# Designing a minibinder for a ribosomal subunit interface protein

A histidine, its ring projecting from a helix beside a glycine, was the most distinctive residue of this site on the ribosomal subunit interface protein from Pseudomonadota. The starting design was a helical minibinder of 93 residues.

Target sequence: MQVQLNTDKSIVGSPGLQQHVQQLLEHELKHLAKEITRIEVHLNDESSSRSGADDKRCLLEARVAKMQPFSAEHRASSIDLAINGAAEQLSRAVKSALEKTDTAAKRAVSIKHMDHGQAPE

Starting binder: LVEALVEIFKNLADNDEAARAFARFIEERIPDDIFDELMDYFIREIPLEGSFKISLQFLRNWIKEETDPRRRRRLRRDFLEVARERLRRLRRQ

Predicted complex (target, then binder):
């Protein structure tokens, strides 16, 4: 999957940071690597807002093959924890949508067979 | 020294106020070379898996290279927060 990293001015960009975020997301989302084609990552440091201990924010926007885009957001005390929390939320959302799609396809095939071969009820 | 600090940290991991006080103590009192030893010890001795290992190794390398004292303090805090979360998860097992 392709990862695009976007940081605000409060987060110092580094060549190592891009690779690090990609490695984290590849690890956390490895079970969905065939499904997710692209992730846009938005990292913010909200410490100047005096919002408290959870002042790092990660927003993930994922493009999933043949499905609607997904997004997930998490705030935490560190950038790494924010990324991991958002990735866990994204994983649950994509897995849930894939299961619903698979169930609907199986149900549609079953209904079609009933229309052709069986007198239901 | 670092062994004792890590043992104290293990005992504080579930207490938000104590953990914050510990982090402030580390920030204010522990020299850079001692904190470097603490990071190396933690990564070596605490069971780490998956994203915790990836994150702590990255943060350690960044902290050792960072020259801006303000950014280094922030990165040290981030290291301790990730380490704390790992310790909390180990206690739940």
């Amino acid at each position: 999957m392709q990862v695009q990293l976007n940081t605000d001015k409060s987060i110092v960009g580094s060549p190592g940071l891009q690779q690090h975020v990609q490695q984290l997301l590849e690890h956390e989302l490895k079970h969905l690597a065939k499904e997710i084609t692209r992730i846009e990552v938005h990292l913010n440091d909200e410490s100047s807002s005096r919002s408290g201990a959870d002042d790092k924010r990660c927003l993930l926007e994922a493009r999933v093959a043949k499905m609607q885009p997904f997004s997930a957001e998490h705030r935490a005390s560190s950038i790494d924890l924010a990324i991991n929390g958002a990735a866990e939320q994204l994983s649950r959302a994509v897995k849930s949508a894939l299961e619903k799609t698979d169930t609907a396809a199986k149900r549609a095939v079953s209904i079609k067979h009933m229309d052709h071969g069986q007198a239901p009820e | 020294l670092v062994e004792a600090l890590v043992e104290i940290f293990k005992n504080l991991a579930d207490n938000d106020e104590a953990a914050r006080a510990f982090a402030r103590f580390i920030e204010e009192r522990i020299p850079d070379d001692i904190f470097d030893e603490l990071m190396d010890y933690f990564i070596r001795e605490i069971p780490l898996e998956g994203s915790f290992k990836i994150s702590l190794q990255f943060l350690r390398n960044w902290i050792k290279e960072e020259t801006d004292p303000r950014r280094r303090r922030r990165l040290r805090r981030d290291f301790l927060e990730v380490a704390r979360e790992r310790l909390r998860r180990l206690r739940r097992q």

All structures and binding outcomes here came from computation, and none was measured.

The binder's fourth helix placed Phe58 against that histidine, target His20, with Ser51, Ile54 and Ser55 nearby. Its fifth helix ran past target Ser77, Ser78 and Leu81. Each variant was built on and compared with the incumbent, the best design so far. Substitutions always refer to the binder.

## 1. Positions 58, 74 and 85

With Phe58 to Glu, Arg74 to Ile and Glu85 to Met, computed binding went down sharply. No reliable pose emerged. Phe58 had covered target Gly16, Leu17 and His20, Glu85 had rested against target Leu81, and Arg74 had only grazed the target. A carboxylate may have suited the ring's partly nonpolar site poorly, but its effect was not isolated.

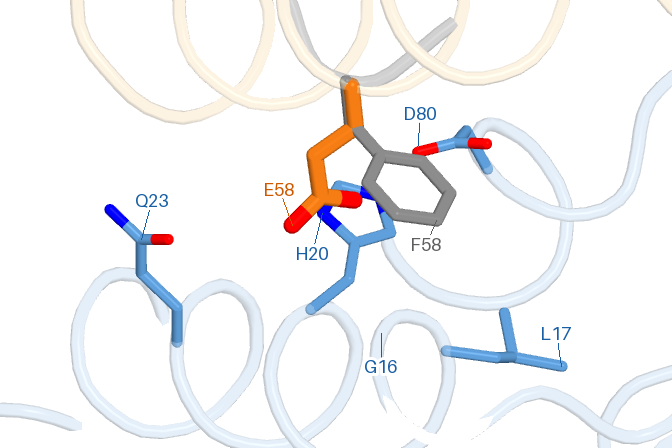
Phe58 to Glu, laid onto the earlier pose near target Gly16, Leu17 and His20, with the old side chain gray, the new one orange and target residues blue. Dashes in these pictures mark polar contacts in a single prediction; the description keeps to bonds found in a majority of the models.

## 2. Position 58

Phe58 to Ser alone was predicted to impair binding. Serine still touched target His20 and hydrogen-bonded to it and Gln23, but no longer reached Gly16 or Leu17. Binder Leu59 and Trp62 gained contacts, while binder Arg89 lost its salt bridge to target Glu88. The new hydrogen bonds apparently could not replace a broad aromatic surface.

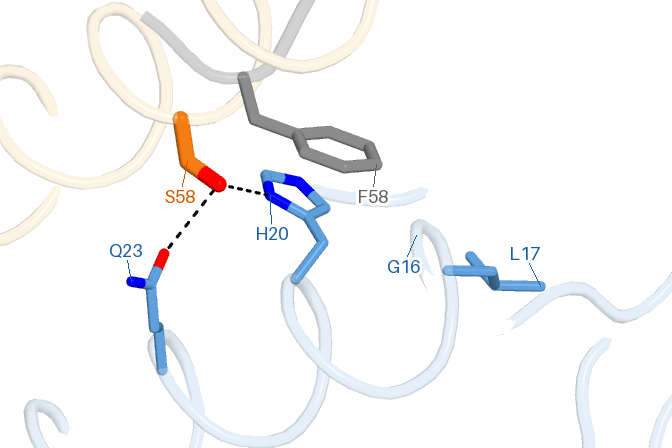
Phe58 to Ser beside target His20 and Gln23.

## 3. Positions 54, 59 and 71

Computed binding went down with Ile54 to Leu, Leu59 to Lys and Arg71 to Glu. The complex could not be modelled confidently. Ile54 had nestled among target Gln23, Leu24 and His27, Leu59 had brushed target Asp80, and Arg71 had touched target Val12. Leucine's different branching may have disturbed the fit at 54, though either new charge could also have mattered.

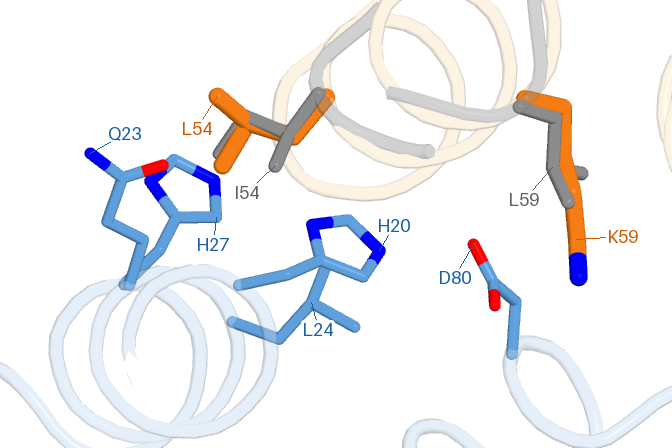
Ile54 to Leu and Leu59 to Lys near target Leu24, His27 and Asp80.

## 4. Positions 51, 74 and 89

Ser51 to Lys, Arg74 to Phe and Arg89 to Gln together were predicted to impair binding. Ser51 had hydrogen-bonded to target Glu28 and Asn84, whereas lysine merely leaned on Glu28, forming no salt bridge despite its opposite charge. Phe74 and Gln89 made no lasting contact, so the bridge from 89 to target Glu88 also disappeared. Either polar loss could have contributed.

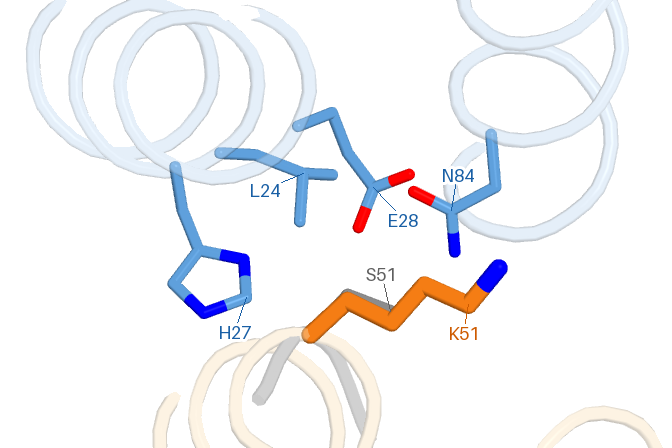
Ser51 to Lys beside target Glu28 and Asn84.

## 5. Positions 51, 54 and 74

Combining Ser51 to Leu, Ile54 to Tyr and Arg74 to Asn sent computed binding far down. There was no dependable pose to inspect. Leucine lacked the hydroxyl that had engaged target Glu28 and Asn84, and tyrosine brought a large ring to isoleucine's place against target Leu24.

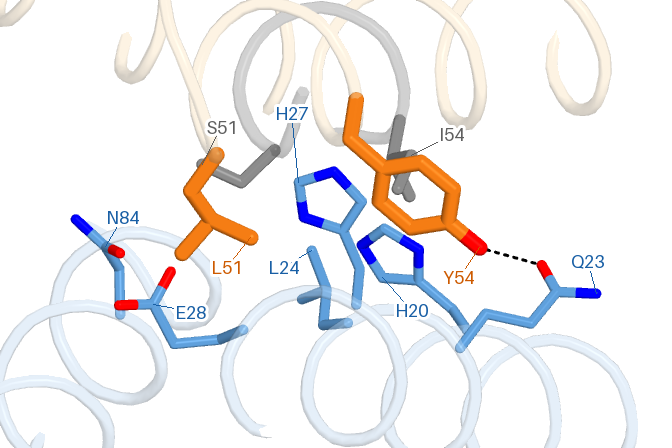
Ser51 to Leu and Ile54 to Tyr near target Leu24, His27, Glu28 and Asn84.

## 6. Positions 20, 55 and 85

Arg20 to Lys, Ser55 to Asn and Glu85 to Arg were predicted to impair binding severely. The variant's placement was uncertain. Binder Arg20 had lain away from the interface, making the other substitutions likelier causes. Asparagine may have been too long to reproduce Ser55's hydrogen bond to target Asp80, and arginine reversed the charge beside target Leu81.

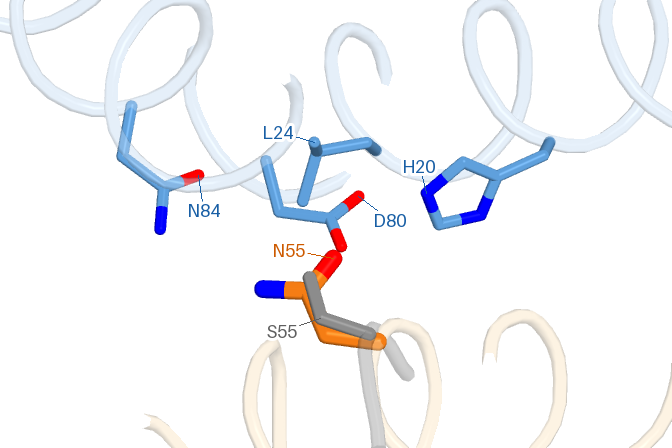
Ser55 to Asn near target Asp80 and Asn84.

## 7. Positions 58, 59 and 78

A large drop in computed binding followed Phe58 to Leu, Leu59 to Ser and Asp78 to Val. No trustworthy complex was obtained. The variant removed both the ring against target His20 and the carboxylate against target Ser78, so the cost could not be assigned to one position.

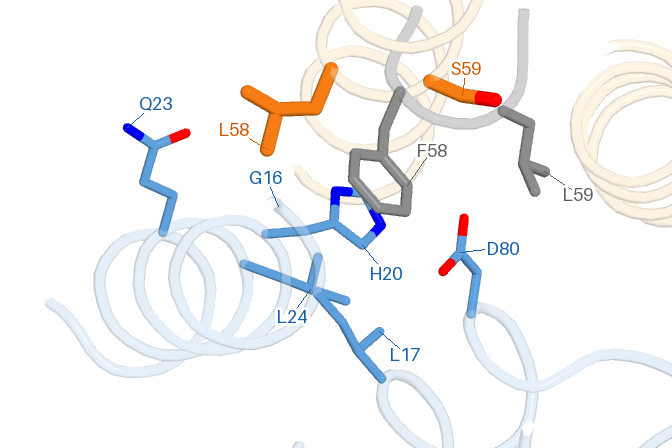
Phe58 to Leu and Leu59 to Ser near target Leu17, His20 and Asp80.

## 8. Position 54

On its own, Ile54 to Tyr was predicted to impair binding greatly. The pose was again unresolved, suggesting that the space among target Gln23, Leu24 and His27 suited a compact aliphatic group better than a phenol ring. This substitution could have sufficed to explain variant 5.

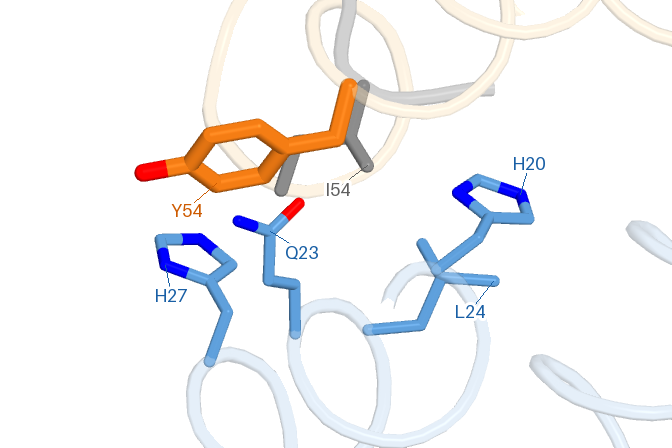
Ile54 to Tyr beside target Gln23, Leu24 and His27.

## 9. Positions 38, 58 and 78

Computed binding went up with Leu38 to Phe, Phe58 to Tyr and Asp78 to Glu, and this variant became the incumbent. Tyr58 kept a ring against target His20 and hydrogen-bonded to the backbone of target Pro15, though the Gly16 and Leu17 contacts lapsed. Glu78 stayed against target Ser78 while approaching the like charge of target Asp80. Binder Trp62 gained contact with Pro15, and binder Arg71 left target Val12. Position 38 remained outside the interface. No single substitution could be credited.

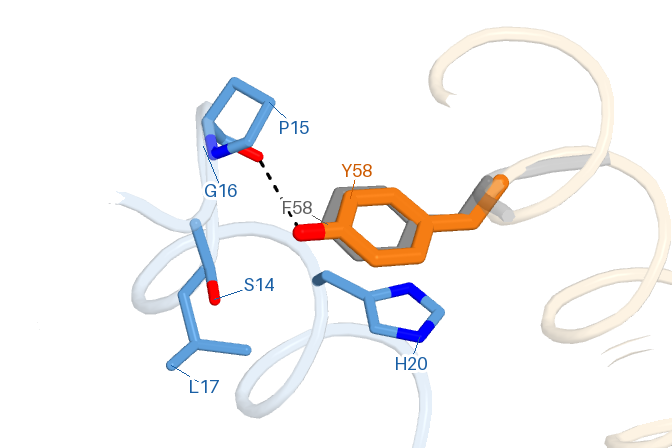
Phe58 to Tyr beside target Pro15 and His20.

## 10. Position 62

Trp62 to Arg was predicted to improve binding and was carried forward. Tryptophan had lain against target Ser14 and Pro15, whereas arginine held no steady contact, and Tyr58's hydrogen bond to Pro15 also vanished. These losses did not explain the gain, but suggested that those contacts were dispensable.

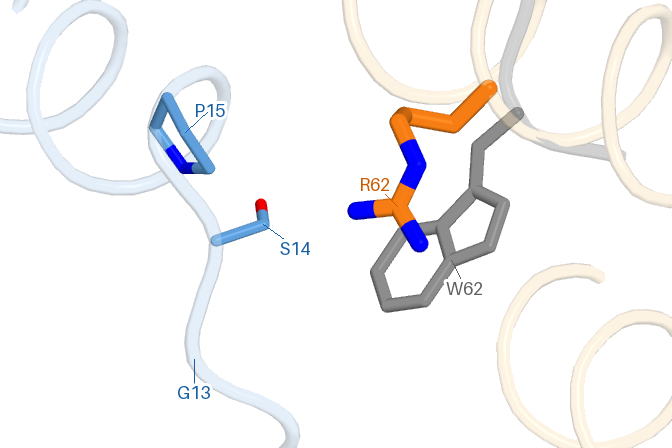
Trp62 to Arg near target Ser14 and Pro15.

## 11. Positions 30, 54 and 58

With Ile30 to Leu, Ile54 to Gly and Tyr58 to Ser, computed binding went down steeply. No convincing pose remained. Ile30 had made no lasting contact, but the other substitutions stripped away much of the surface facing target His20, Gln23, Leu24 and His27. Glycine may also have loosened the binder's helix.

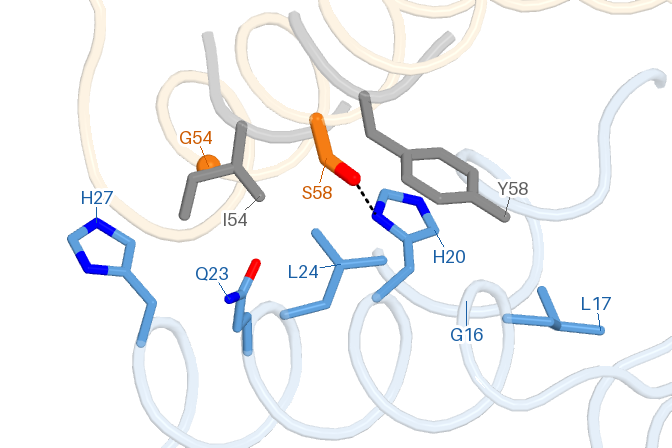
Ile54 to Gly and Tyr58 to Ser near target His20, Leu24 and His27.

## 12. Positions 9, 57 and 67

Phe9 to Leu, Gln57 to Pro and Thr67 to Arg were predicted to improve binding, and all three entered the incumbent. None of these positions steadily touched the target before or after, leaving the gain unexplained by contacts. An indirect effect on the binder's shape was possible, especially with proline inside the fourth helix.

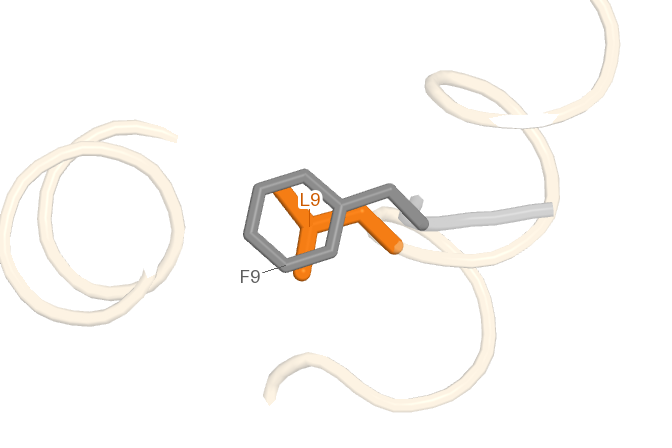
Phe9 to Leu, with no target residue close enough to draw.

## 13. Positions 50, 81 and 82

Computed binding went down heavily after Gly50 to Ser, Glu81 to Tyr and Val82 to Leu. Tyr81 touched target Ser77 but lacked glutamate's hydrogen bond to it. Leu82 reached target Asp80 as well as Leu81, while binder Glu85 lost contact with that leucine. Ser50 only skimmed the target. The larger side chains may have displaced the fifth helix, and easing the like-charge approach of binder Glu78 to Asp80 did not compensate.

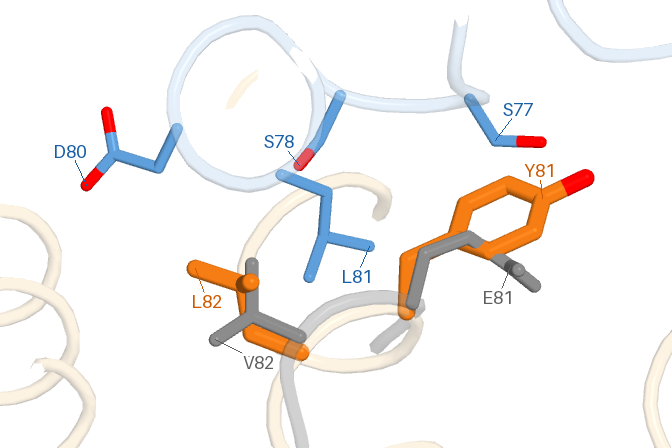
Val82 to Leu and Glu81 to Tyr beside target Ser77, Asp80 and Leu81.

## 14. Position 78

Glu78 to Leu alone was predicted to impair binding drastically. The model gave no reliable placement. In the incumbent, Glu78 touched target Ser78 and hydrogen-bonded to the backbone of target Ile79, which leucine's side chain could not do. That polar contact probably outweighed any repulsion from target Asp80, consistent with the result for valine in variant 7.

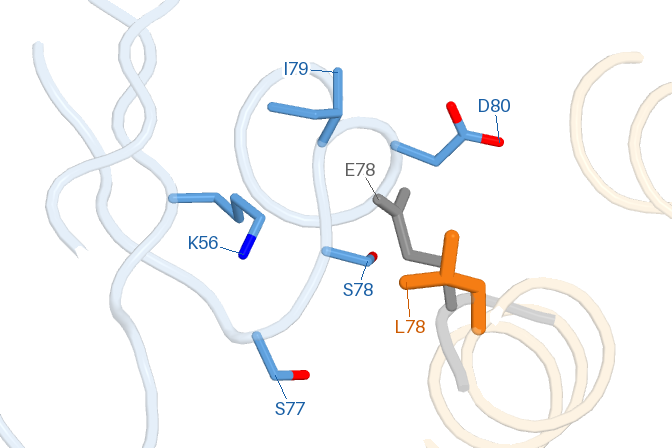
Glu78 to Leu near target Ser78, Ile79 and Asp80.

## 15. Positions 4, 63 and 64

Ala4 to Arg, Ile63 to Val and Lys64 to Arg left computed binding about level, and the incumbent stayed. Neither the old nor the new side chains held any steady contact with the target.

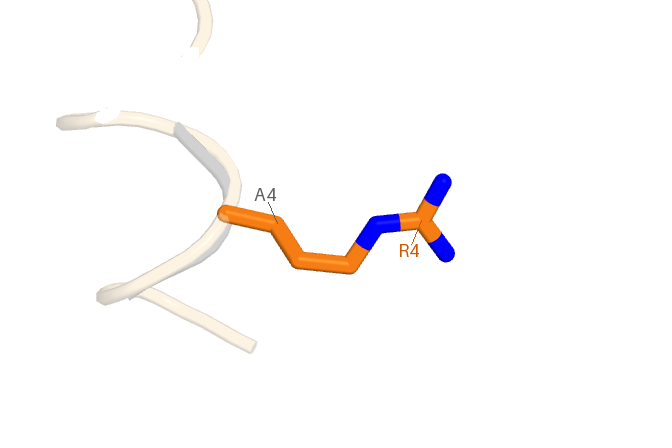
Ala4 to Arg, with no target residue near enough to show.

## 16. Position 31

Computed binding was essentially unchanged by Pro31 to Ser, which was not retained. This loop position stayed clear of the target with either residue.

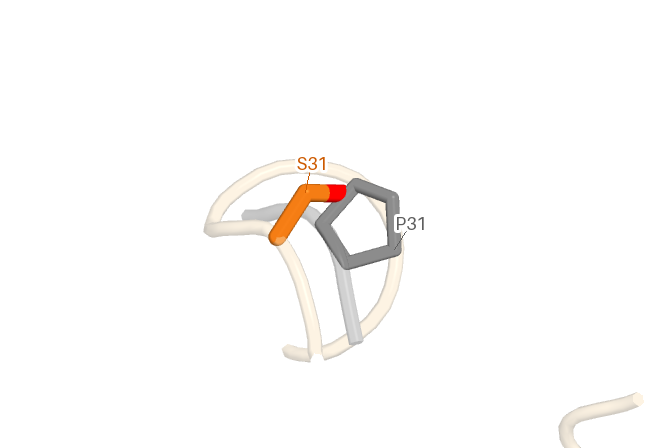
Pro31 to Ser, with no target residue within drawing distance.

## 17. Positions 51, 55 and 58

Ser51 to Leu, Ser55 to Gln and Tyr58 to Ser were predicted to impair binding substantially. Leu51 touched target Leu24, His27, Glu28 and Asn84 but lost serine's hydrogen bonds. Gln55 reached target Leu24 and traded the original bond to Asp80 for bonds to its backbone and to Asn84. Ser58 replaced ring contact with a hydrogen bond to target His20. Broader contact at 51 and 55 did not rescue the combination.

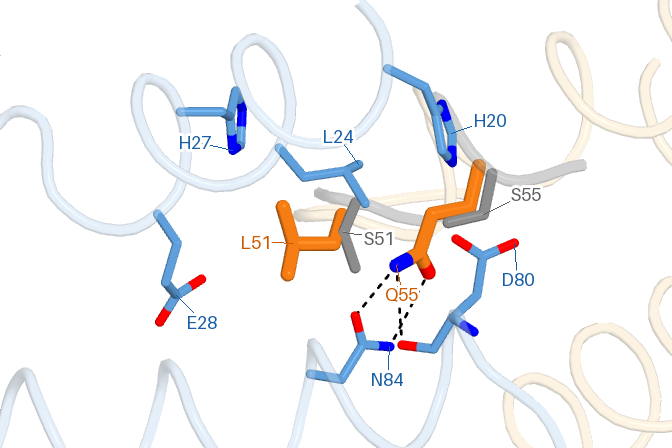
Ser51 to Leu and Ser55 to Gln near target Leu24, Glu28, Asp80 and Asn84.

## The resulting design

Variant 12 was the best overall, with a confidently modelled interface and computed binding far above the start. It carried Phe9 to Leu, Leu38 to Phe, Gln57 to Pro, Phe58 to Tyr, Trp62 to Arg, Thr67 to Arg and Asp78 to Glu.

Final binder: LVEALVEILKNLADNDEAARAFARFIEERIPDDIFDEFMDYFIREIPLEGSFKISLPYLRNRIKEERDPRRRRRLRREFLEVARERLRRLRRQ

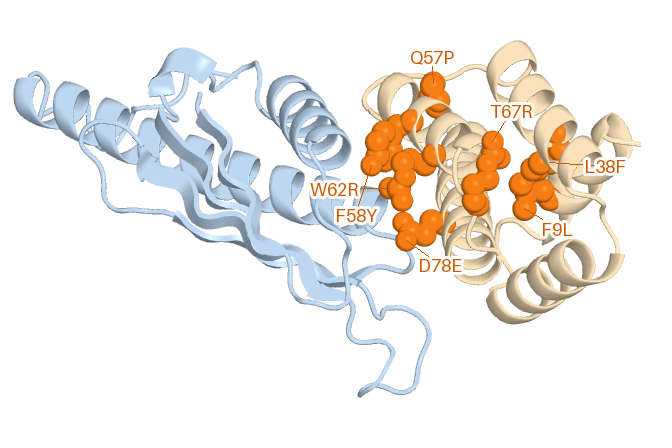
The final complex, with the target pale blue, the binder pale orange and side chains differing from the start as orange spheres.

## What the target wanted

The predictions favored a compact isoleucine at binder position 54 against target Gln23, Leu24 and His27, an aromatic ring at 58 against target His20, and a carboxylate at 78 by target Ser78 and the Ile79 backbone. Single substitutions supported each of these.

On weaker evidence from combined substitutions, they also favored small hydroxyl side chains at 51, bonding to target Glu28 and Asn84, and at 55, bonding to target Asp80. On the fifth helix, they favored keeping Glu81 bonded to target Ser77, with Val82 and Glu85 against target Leu81. Arginine was preferred to tryptophan at 62.

The changes to avoid, by these predictions, were a bulky ring at 54, shrinking 58 to serine, a nonpolar residue at 78 and, more tentatively, enlarging the serines at 51 and 55.